Designing a minibinder against a bacterial Rieske protein

The target is a bacterial Rieske (2Fe-2S) protein.

Target sequence: MTTPNAPTQRRLGRADELPDGAVNPYYLDDRKWRVSVARVAGKLYAFDDLCTHEACPLSAGMLTGTTILCQCHGCRYDIATGTVLKGPAVRPLATYEVTETDGMITISG

Starting binder sequence: SELEREIDEFERYVNYLRREFEKVKIKSEEVERIRNFLKIFKKEVKEARKSKDPEETRRDIAEYMKMLRKIERKIEKLLRAQ

Modelled complex:
């Protein structure tokens, strides 16, 4: 069935529910892990949903290009790299590989 | 200076959108998000005037102006709906 050393892949949701410019949160590991996926210019980006400052959901923020603005205190991140563009956050945002296969969004990790 | 002019323009736009937002009577999660963003931008005007890094400030303002245009469209849509 499974092969040794195959990357762990997790199906998140339907690709057609995530239009360009949108960000959706997804809950993993019995809701202990929240990941957001955004579609920007056709490409998918996956990152931790919780802001590294005070855990506000970034999926409720404002996406402009690949920049996301947190609505709580104004942290900004580059979702392609996880880089903090503007504080108060200091720690970068974790990002993940994400693909679209057979109409489903899948992350590795 | 050029930076001061850019900050003045940013501030005028924030103030304009805050005035337009006062006309929105609908209550929703979207309206609360817009309120929070406008509070952030008002704070960012103040921070821009205190800034010790002009180049970073100009990049920040450029990004915020893009976001304000999105907020304007959202406010216009809300006003038409009520």
């Amino acid at each position: 069935m499974t092969t040794p050393n195959a990357p762990t892949q997790r199906r998140l949701g339907r690709a057609d529910e995530l239009p360009d410019g949108a960000v959706n949160p997804y809950y993993l590991d019995d809701r202990k892990w929240r990941v957001s996926v955004a579609r920007v210019a056709g490409k998918l980006y996956a990152f931790d949903d919780l802001c590294t400052h005070e855990a506000c959901p970034l999926s409720a923020g404002m996406l402009t290009g690949t920049t996301i603005l947190c609505q709580c205190h104004g942290c900004r991140y580059d979702i392609a790299t996880g880089t903090v563009l503007k504080g108060p956050a200091v720690r970068p945002l974790a990002t993940y590989e994400v693909t679209e296969t057979d109409g489903m969004i899948t992350i590795s990790g | 200076s050029e930076l001061e002019r850019e900050i003045d323009e940013f501030e005028r736009y924030v103030n304009y959108l805050r005035r337009e937002f006062e006309k929105v009577k609908i209550k929703s999660e979207e309206v609360e998000r817009i309120r929070n963003f406008l509070k952030i931008f008002k704070k960012e005007v103040k921070e821009a005037r205190k800034s010790k890094d002009p180049e970073e400030t100009r990049r920040d303002i450029a990004e915020y102006m893009k976001m304000l245009r999105k907020i304007e469209r959202k406010i216009e849509k809300l006003l038409r709906a009520q």

Every structure and outcome here comes from computation, and none has been measured in an experiment.

If the starting binder acquires F21L+K27R+I40L+L79K, which way does binding move? Sharply downward, the prediction says, so the starting design stays. Of these positions, only Ile40, on the binder's second helix, steadily touches the target, lying against its Gln71, His73 and Gly74. Leucine trades the His73 contact for target Leu69, and binder Glu44 loses its salt bridge to target Lys86. Position 40 is the natural suspect, but this trial does not isolate it.

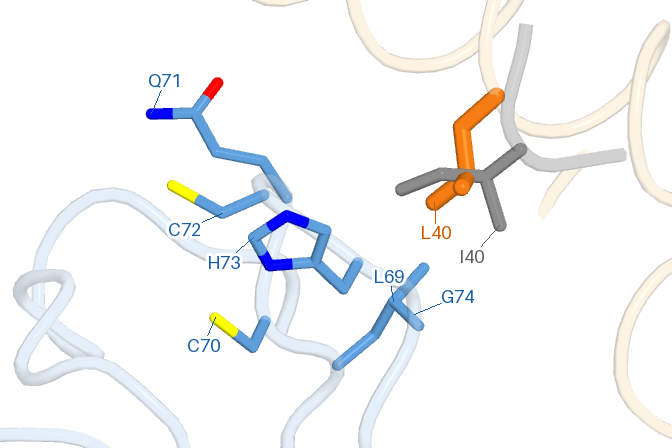
I40L beside target Leu69, Gln71, His73 and Gly74, with the old side chain gray, the new one orange and target residues blue. Throughout, dashed lines are the polar contacts of just the one model drawn; a bond that most other predictions lack is treated as absent in the text.

Can I order R33Y without worrying about losing binding? No, predicted binding drops, and arginine stays. Binder Arg33, on the second helix, rests against target Ala60. Tyrosine keeps that contact and also reaches target Gln71, so the contacts alone do not explain the decline.

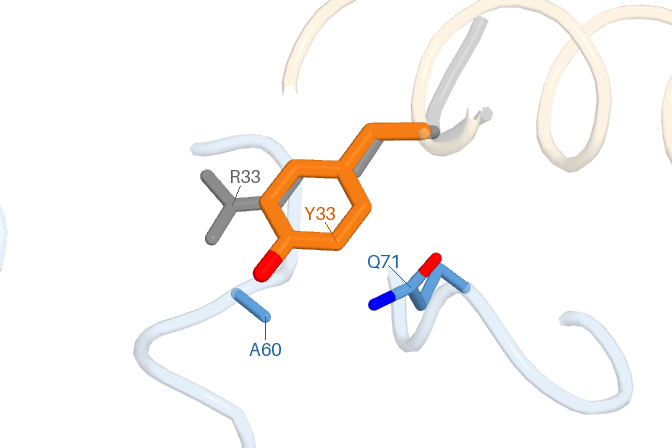
R33Y near target Ala60 and Gln71.

Does E32Q+E56K+E63I+K66L leave binding intact? Yes, predicted binding improves, making this the best design so far. On the binder's third helix, Glu63 only grazes target Thr67 and Arg76, whereas Ile63 settles against target Thr64, which Leu66 touches as Lys66 does. Nonpolar side chains may suit that threonine's methyl group. Binder Lys56 gains a hydrogen bond to the backbone of target Leu85, despite nearing the like charge of Arg76, while binder position 32 makes no steady contact either way. Elsewhere, binder Arg33 reaches target Gln71, and binder Asp60 loses its salt bridge to target Lys86. No single substitution can take the credit.

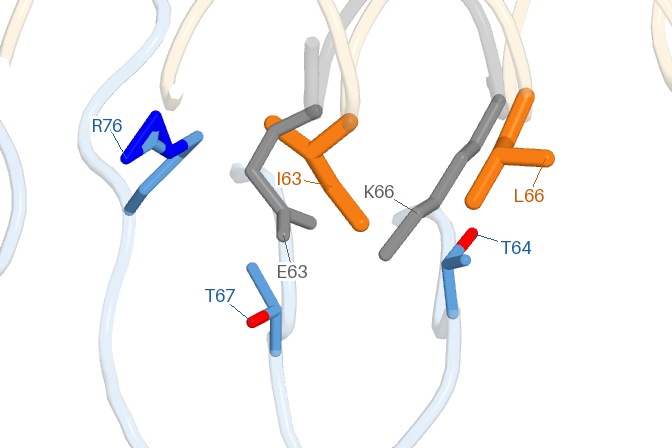
E63I+K66L near target Thr64, Thr67 and Arg76.

Should I prioritize N36R+F37Q when choosing which binders to make? No, set it aside, as computed binding falls steeply. On the second helix, binder Asn36 hydrogen-bonds to target Gln71, and binder Phe37 covers target Gly61, Met62, Leu69 and Gln71. The variant cannot be placed reliably on the target, so its contacts are unknown. Taking an aromatic ring off a largely nonpolar patch could be costly, though either substitution may be responsible.

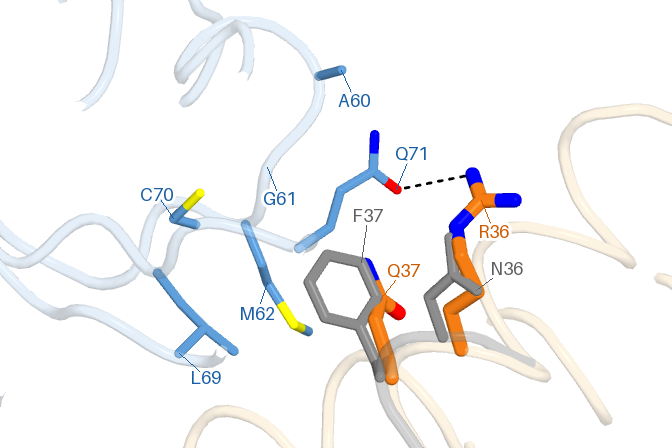
N36R+F37Q near target Gly61, Met62, Leu69 and Gln71.

Suppose the best design so far acquires K43R: where does binding go? Probably nowhere. The prediction stays about level, so lysine remains. Binder Lys43, on the second helix, brushes target His73, and arginine forms a hydrogen bond to that residue's backbone. The bond brings no clear benefit, perhaps because it competes with water.

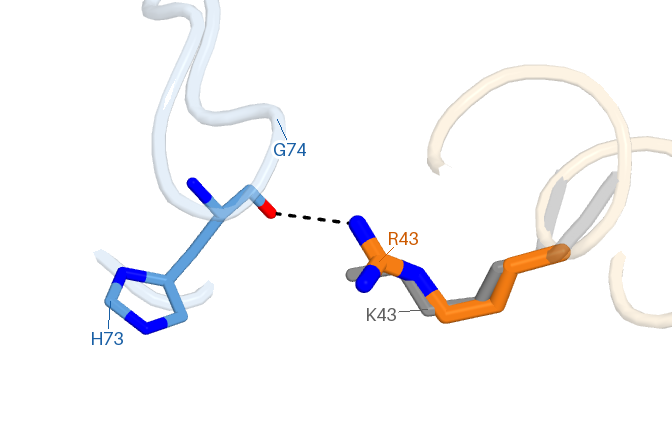
K43R near target His73 and Gly74.

Can I order K70Q without fear of weaker binding? Yes, binding is expected to improve, and the substitution is carried forward. Binder Lys70, on the third helix, hydrogen-bonds to the backbone of target Leu63. Glutamine preserves that bond, adds a hydrogen bond to target Thr64 and lies against target Met62. Its amide can both donate and accept hydrogen bonds, which plausibly suits this strand better than lysine's donor-only tip.

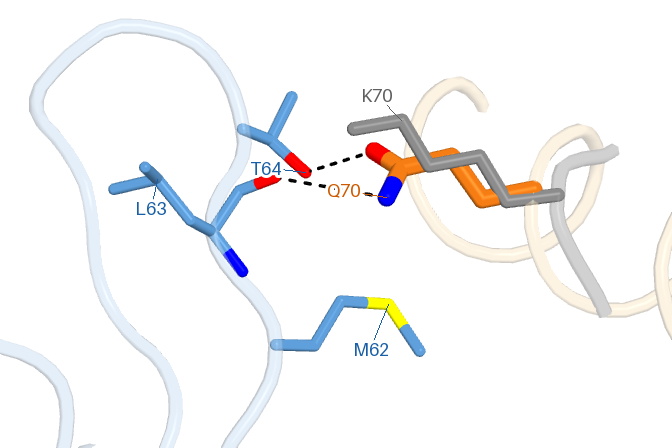
K70Q near target Met62, Leu63 and Thr64.

Does binding survive R33W+Q70M unharmed? No, modelled binding suffers badly, and the pair is dropped. Binder Arg33 touches target Ala60 and Gln71, whereas tryptophan bonds to the Ala60 backbone and leans on target Met62. Binder Phe37 also picks up target Cys70. Binder Met70 still meets Met62 but lacks glutamine's hydrogen bonds to target Leu63 and Thr64. Those missing bonds may matter, although the tryptophan could share the blame.

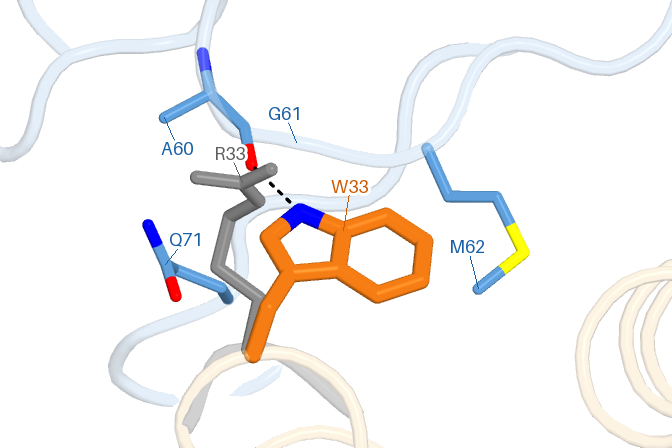
R33W near target Ala60, Met62 and Gln71.

Does I40L alone deserve priority? No, predicted binding falls a long way, so isoleucine stays. Leucine keeps target Gly74 but exchanges target Gln71 and His73 for Leu69, and binder Arg33 loses touch with Gln71 too. The two side chains match in size and are similarly nonpolar, which points to shape: isoleucine branches closer to the backbone and seems to fit this target loop better.

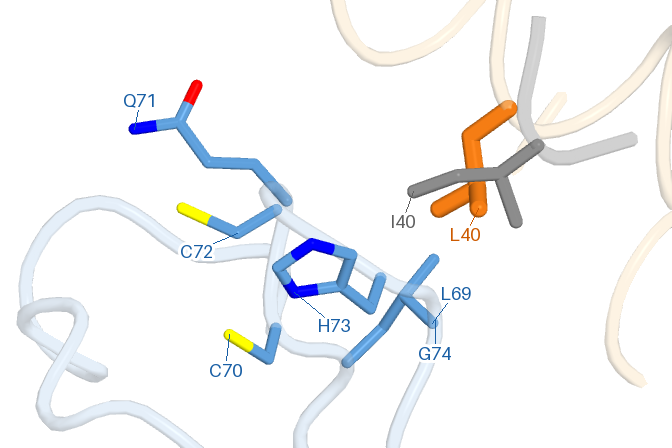
I40L near target Leu69, Gln71, His73 and Gly74.

Which direction would binding take if the best design so far gained D60Q? Downward, by prediction, so it is not adopted. Binder Asp60, on the third helix, forms a salt bridge with target Arg76. Neutral glutamine rests against target Lys86 instead. Binder Lys56 is no longer close to Arg76 and loses its bond to the backbone of target Leu85. A negative charge at position 60 probably helps secure this region.

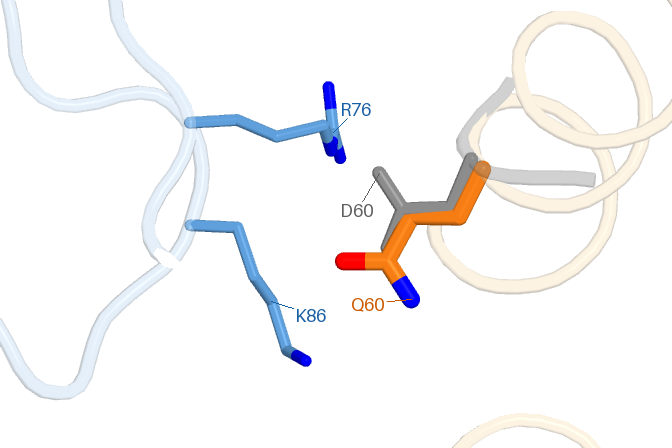
D60Q near target Arg76 and Lys86.

Is I40N+K43R+L66K+Q70M safe to order? No, a large drop in binding is predicted, and none of it is kept. Binder Asn40 replaces isoleucine's fit against the target loop with a hydrogen bond to the backbone of target Gln71. Binder Met70 gives up the bonds to target Leu63 and Thr64. Like the residues they replace, binder Arg43 skims target His73 and binder Lys66 touches Thr64, but binder Ile63 loses that threonine. Several losses coincide, and their shares cannot be separated.

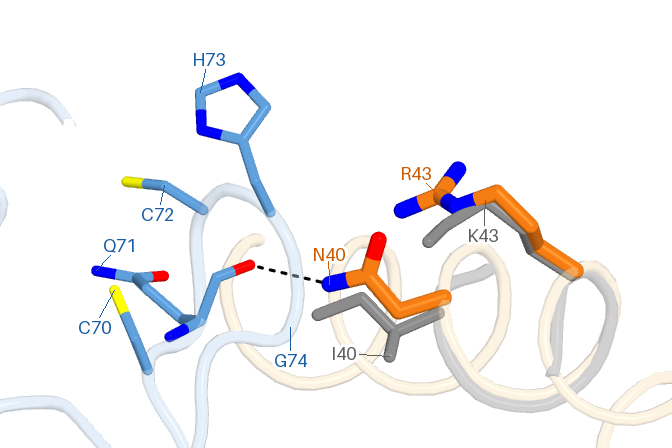
I40N+K43R near target Gln71, His73 and Gly74.

Does R33N leave binding intact? No, it impairs computed binding, so arginine is retained. Binder Arg33 lies along target Ala60 and Gln71, which the shorter asparagine scarcely reaches, and binder Asn36 loses its hydrogen bond to Gln71. Together with the tyrosine result, this suggests that arginine's flexible reach or its charge is useful here.

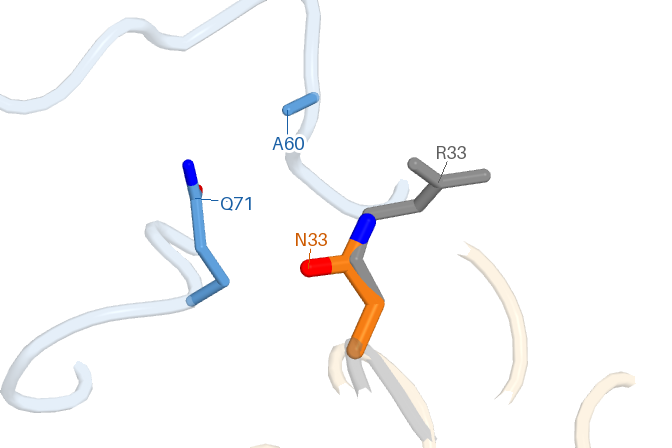
R33N near target Ala60 and Gln71.

Should I move I40S+I63H+M67S+I71W up my list? No, predicted binding plunges, and the variant is discarded. Beyond Ile40's loop contacts, it alters much of the third helix's nonpolar face: binder Ile63 meets target Thr64 and Thr67, binder Met67 spans target Met62, Thr64 and Leu69, and binder Ile71 touches Met62. No dependable arrangement of the new complex emerges. Small polar serines might leave gaps and tryptophan might crowd its neighbors, but both ideas are conjecture.

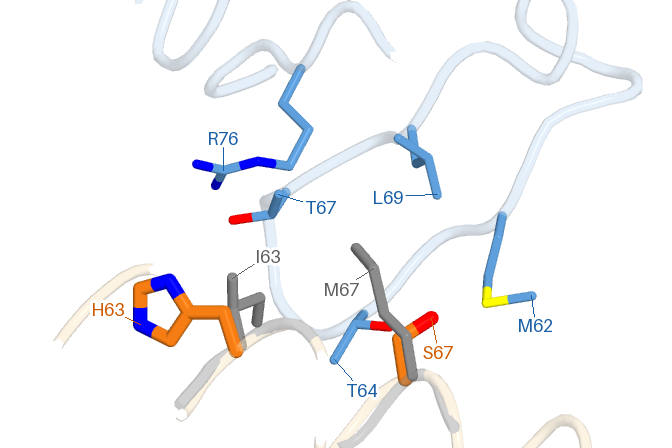
I63H+M67S laid onto the earlier design's pose, near target Met62, Thr64, Thr67 and Leu69.

If the best design so far takes on E44V, how does binding respond? It is expected to weaken, so glutamate stays. Binder Glu44, on the second helix, forms a salt bridge with target Lys86. Short, uncharged valine makes no lasting target contact, and the lost charge pair is the likely cause.

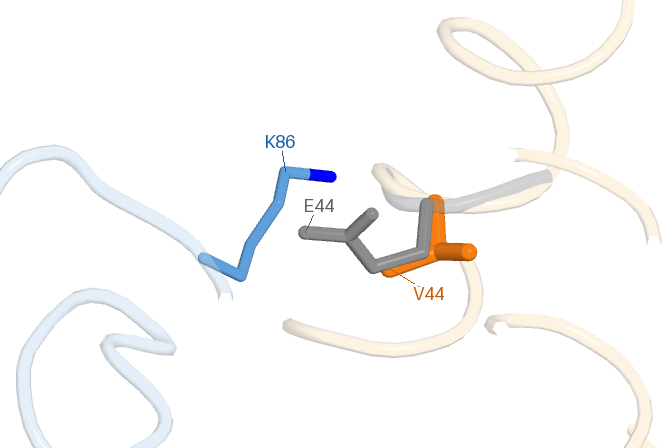
E44V near target Lys86.

Can I order K56E+Q70K without risking binding? No, modelled binding declines, and neither reversion is kept. Binder Glu56 loses the bond to the backbone of target Leu85, along with the like-charge approach to target Arg76. Binder Lys70 holds the backbone of target Leu63 but gives up target Met62 and Thr64. Binder Asp60 regains its salt bridge to target Lys86, apparently without compensating. The result agrees with the earlier preference for Gln70 but leaves the contribution of Lys56 unsettled.

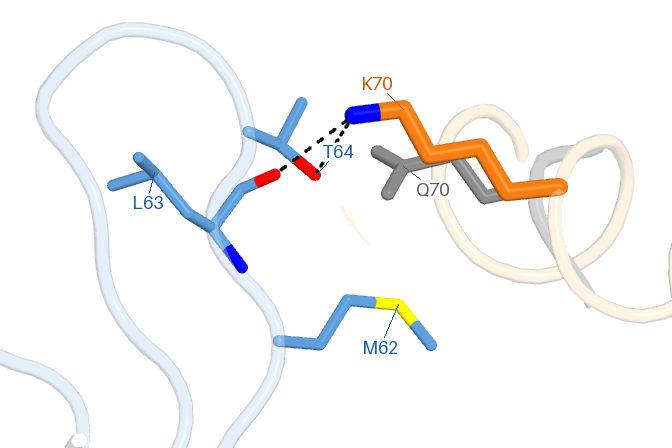
Q70K near target Met62, Leu63 and Thr64.

Does E6M+I71T preserve binding? Yes, predicted binding improves, and this becomes the best design so far. Position 6, on the binder's first helix, has no steady target contact before or after. Binder Ile71 sits against target Met62, which the smaller threonine hardly touches. The contacts do not explain the gain, and either substitution could be behind it.

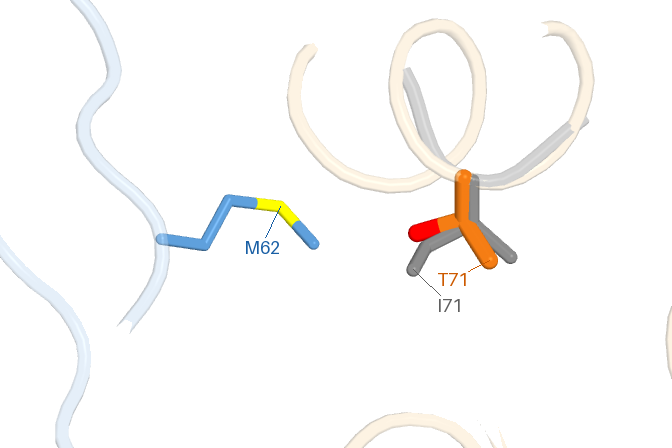
I71T near target Met62.

Should I prioritize F37Q+M67F? No, computed binding falls sharply, so it is passed over. Binder Gln37 retains target Met62 but loses phenylalanine's contacts with target Gly61, Leu69 and Gln71. Binder Phe67 keeps methionine's partners and adds target Leu63, yet binder Ile63 parts from target Thr64 and Thr67, and binder Lys56 loses its bond to target Leu85. Both trials containing F37Q fare very poorly, suggesting that the ring matters, though neither isolates it.

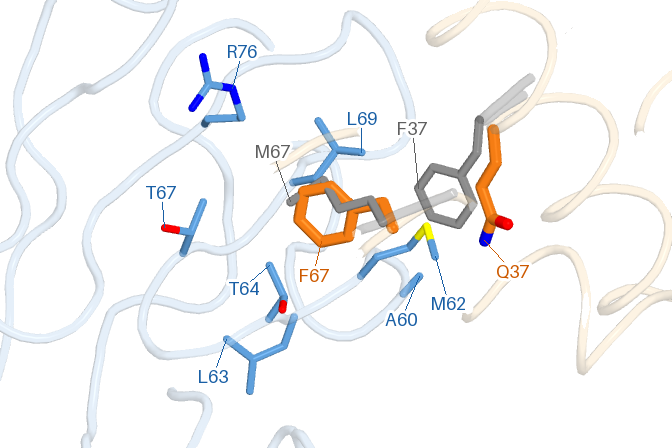
F37Q+M67F near target Met62, Leu63, Thr64 and Leu69.

The best design overall carries E6M+E32Q+E56K+E63I+K66L+K70Q+I71T and is predicted to bind far better than the starting one.

Final binder sequence: SELERMIDEFERYVNYLRREFEKVKIKSEEVQRIRNFLKIFKKEVKEARKSKDPEKTRRDIAIYMLMLRQTERKIEKLLRAQ

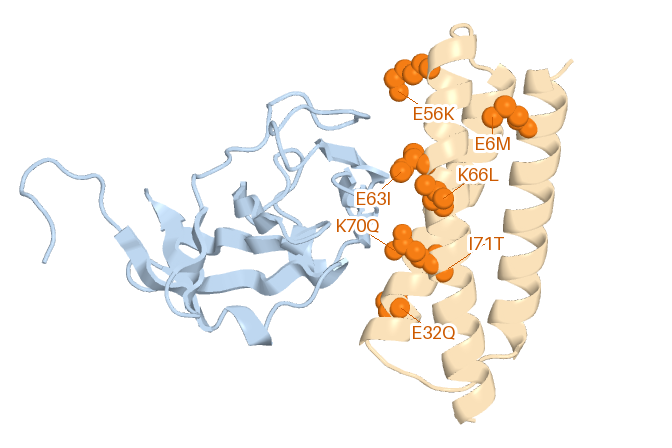
The whole final complex, with the target pale blue, the binder pale orange and side chains that differ from the start as orange spheres.

The predictions favor a binder whose second and third helices present a nonpolar center: Phe37, Phe41 and Met67 over the target's Met62 and Leu69 patch, and Ile40 against the target loop from Gln71 to Gly74. Nonpolar Ile63 and Leu66 on the binder adjoin target Thr64, though their support comes only from combined substitutions.

Around that center, they favor an amide at binder position 70 for target Leu63 and Thr64, acidic side chains at binder positions 44 and 60 for target Lys86 and Arg76 respectively, and arginine at binder position 33. The final model also has hydrogen bonds from binder Asn36 to target Gln71 and from binder Tyr64 to target Arg76. The predictions argue against neutralizing either acid, exchanging Arg33 for an aromatic or short side chain, replacing Ile40 even with leucine and, less certainly, making the center polar.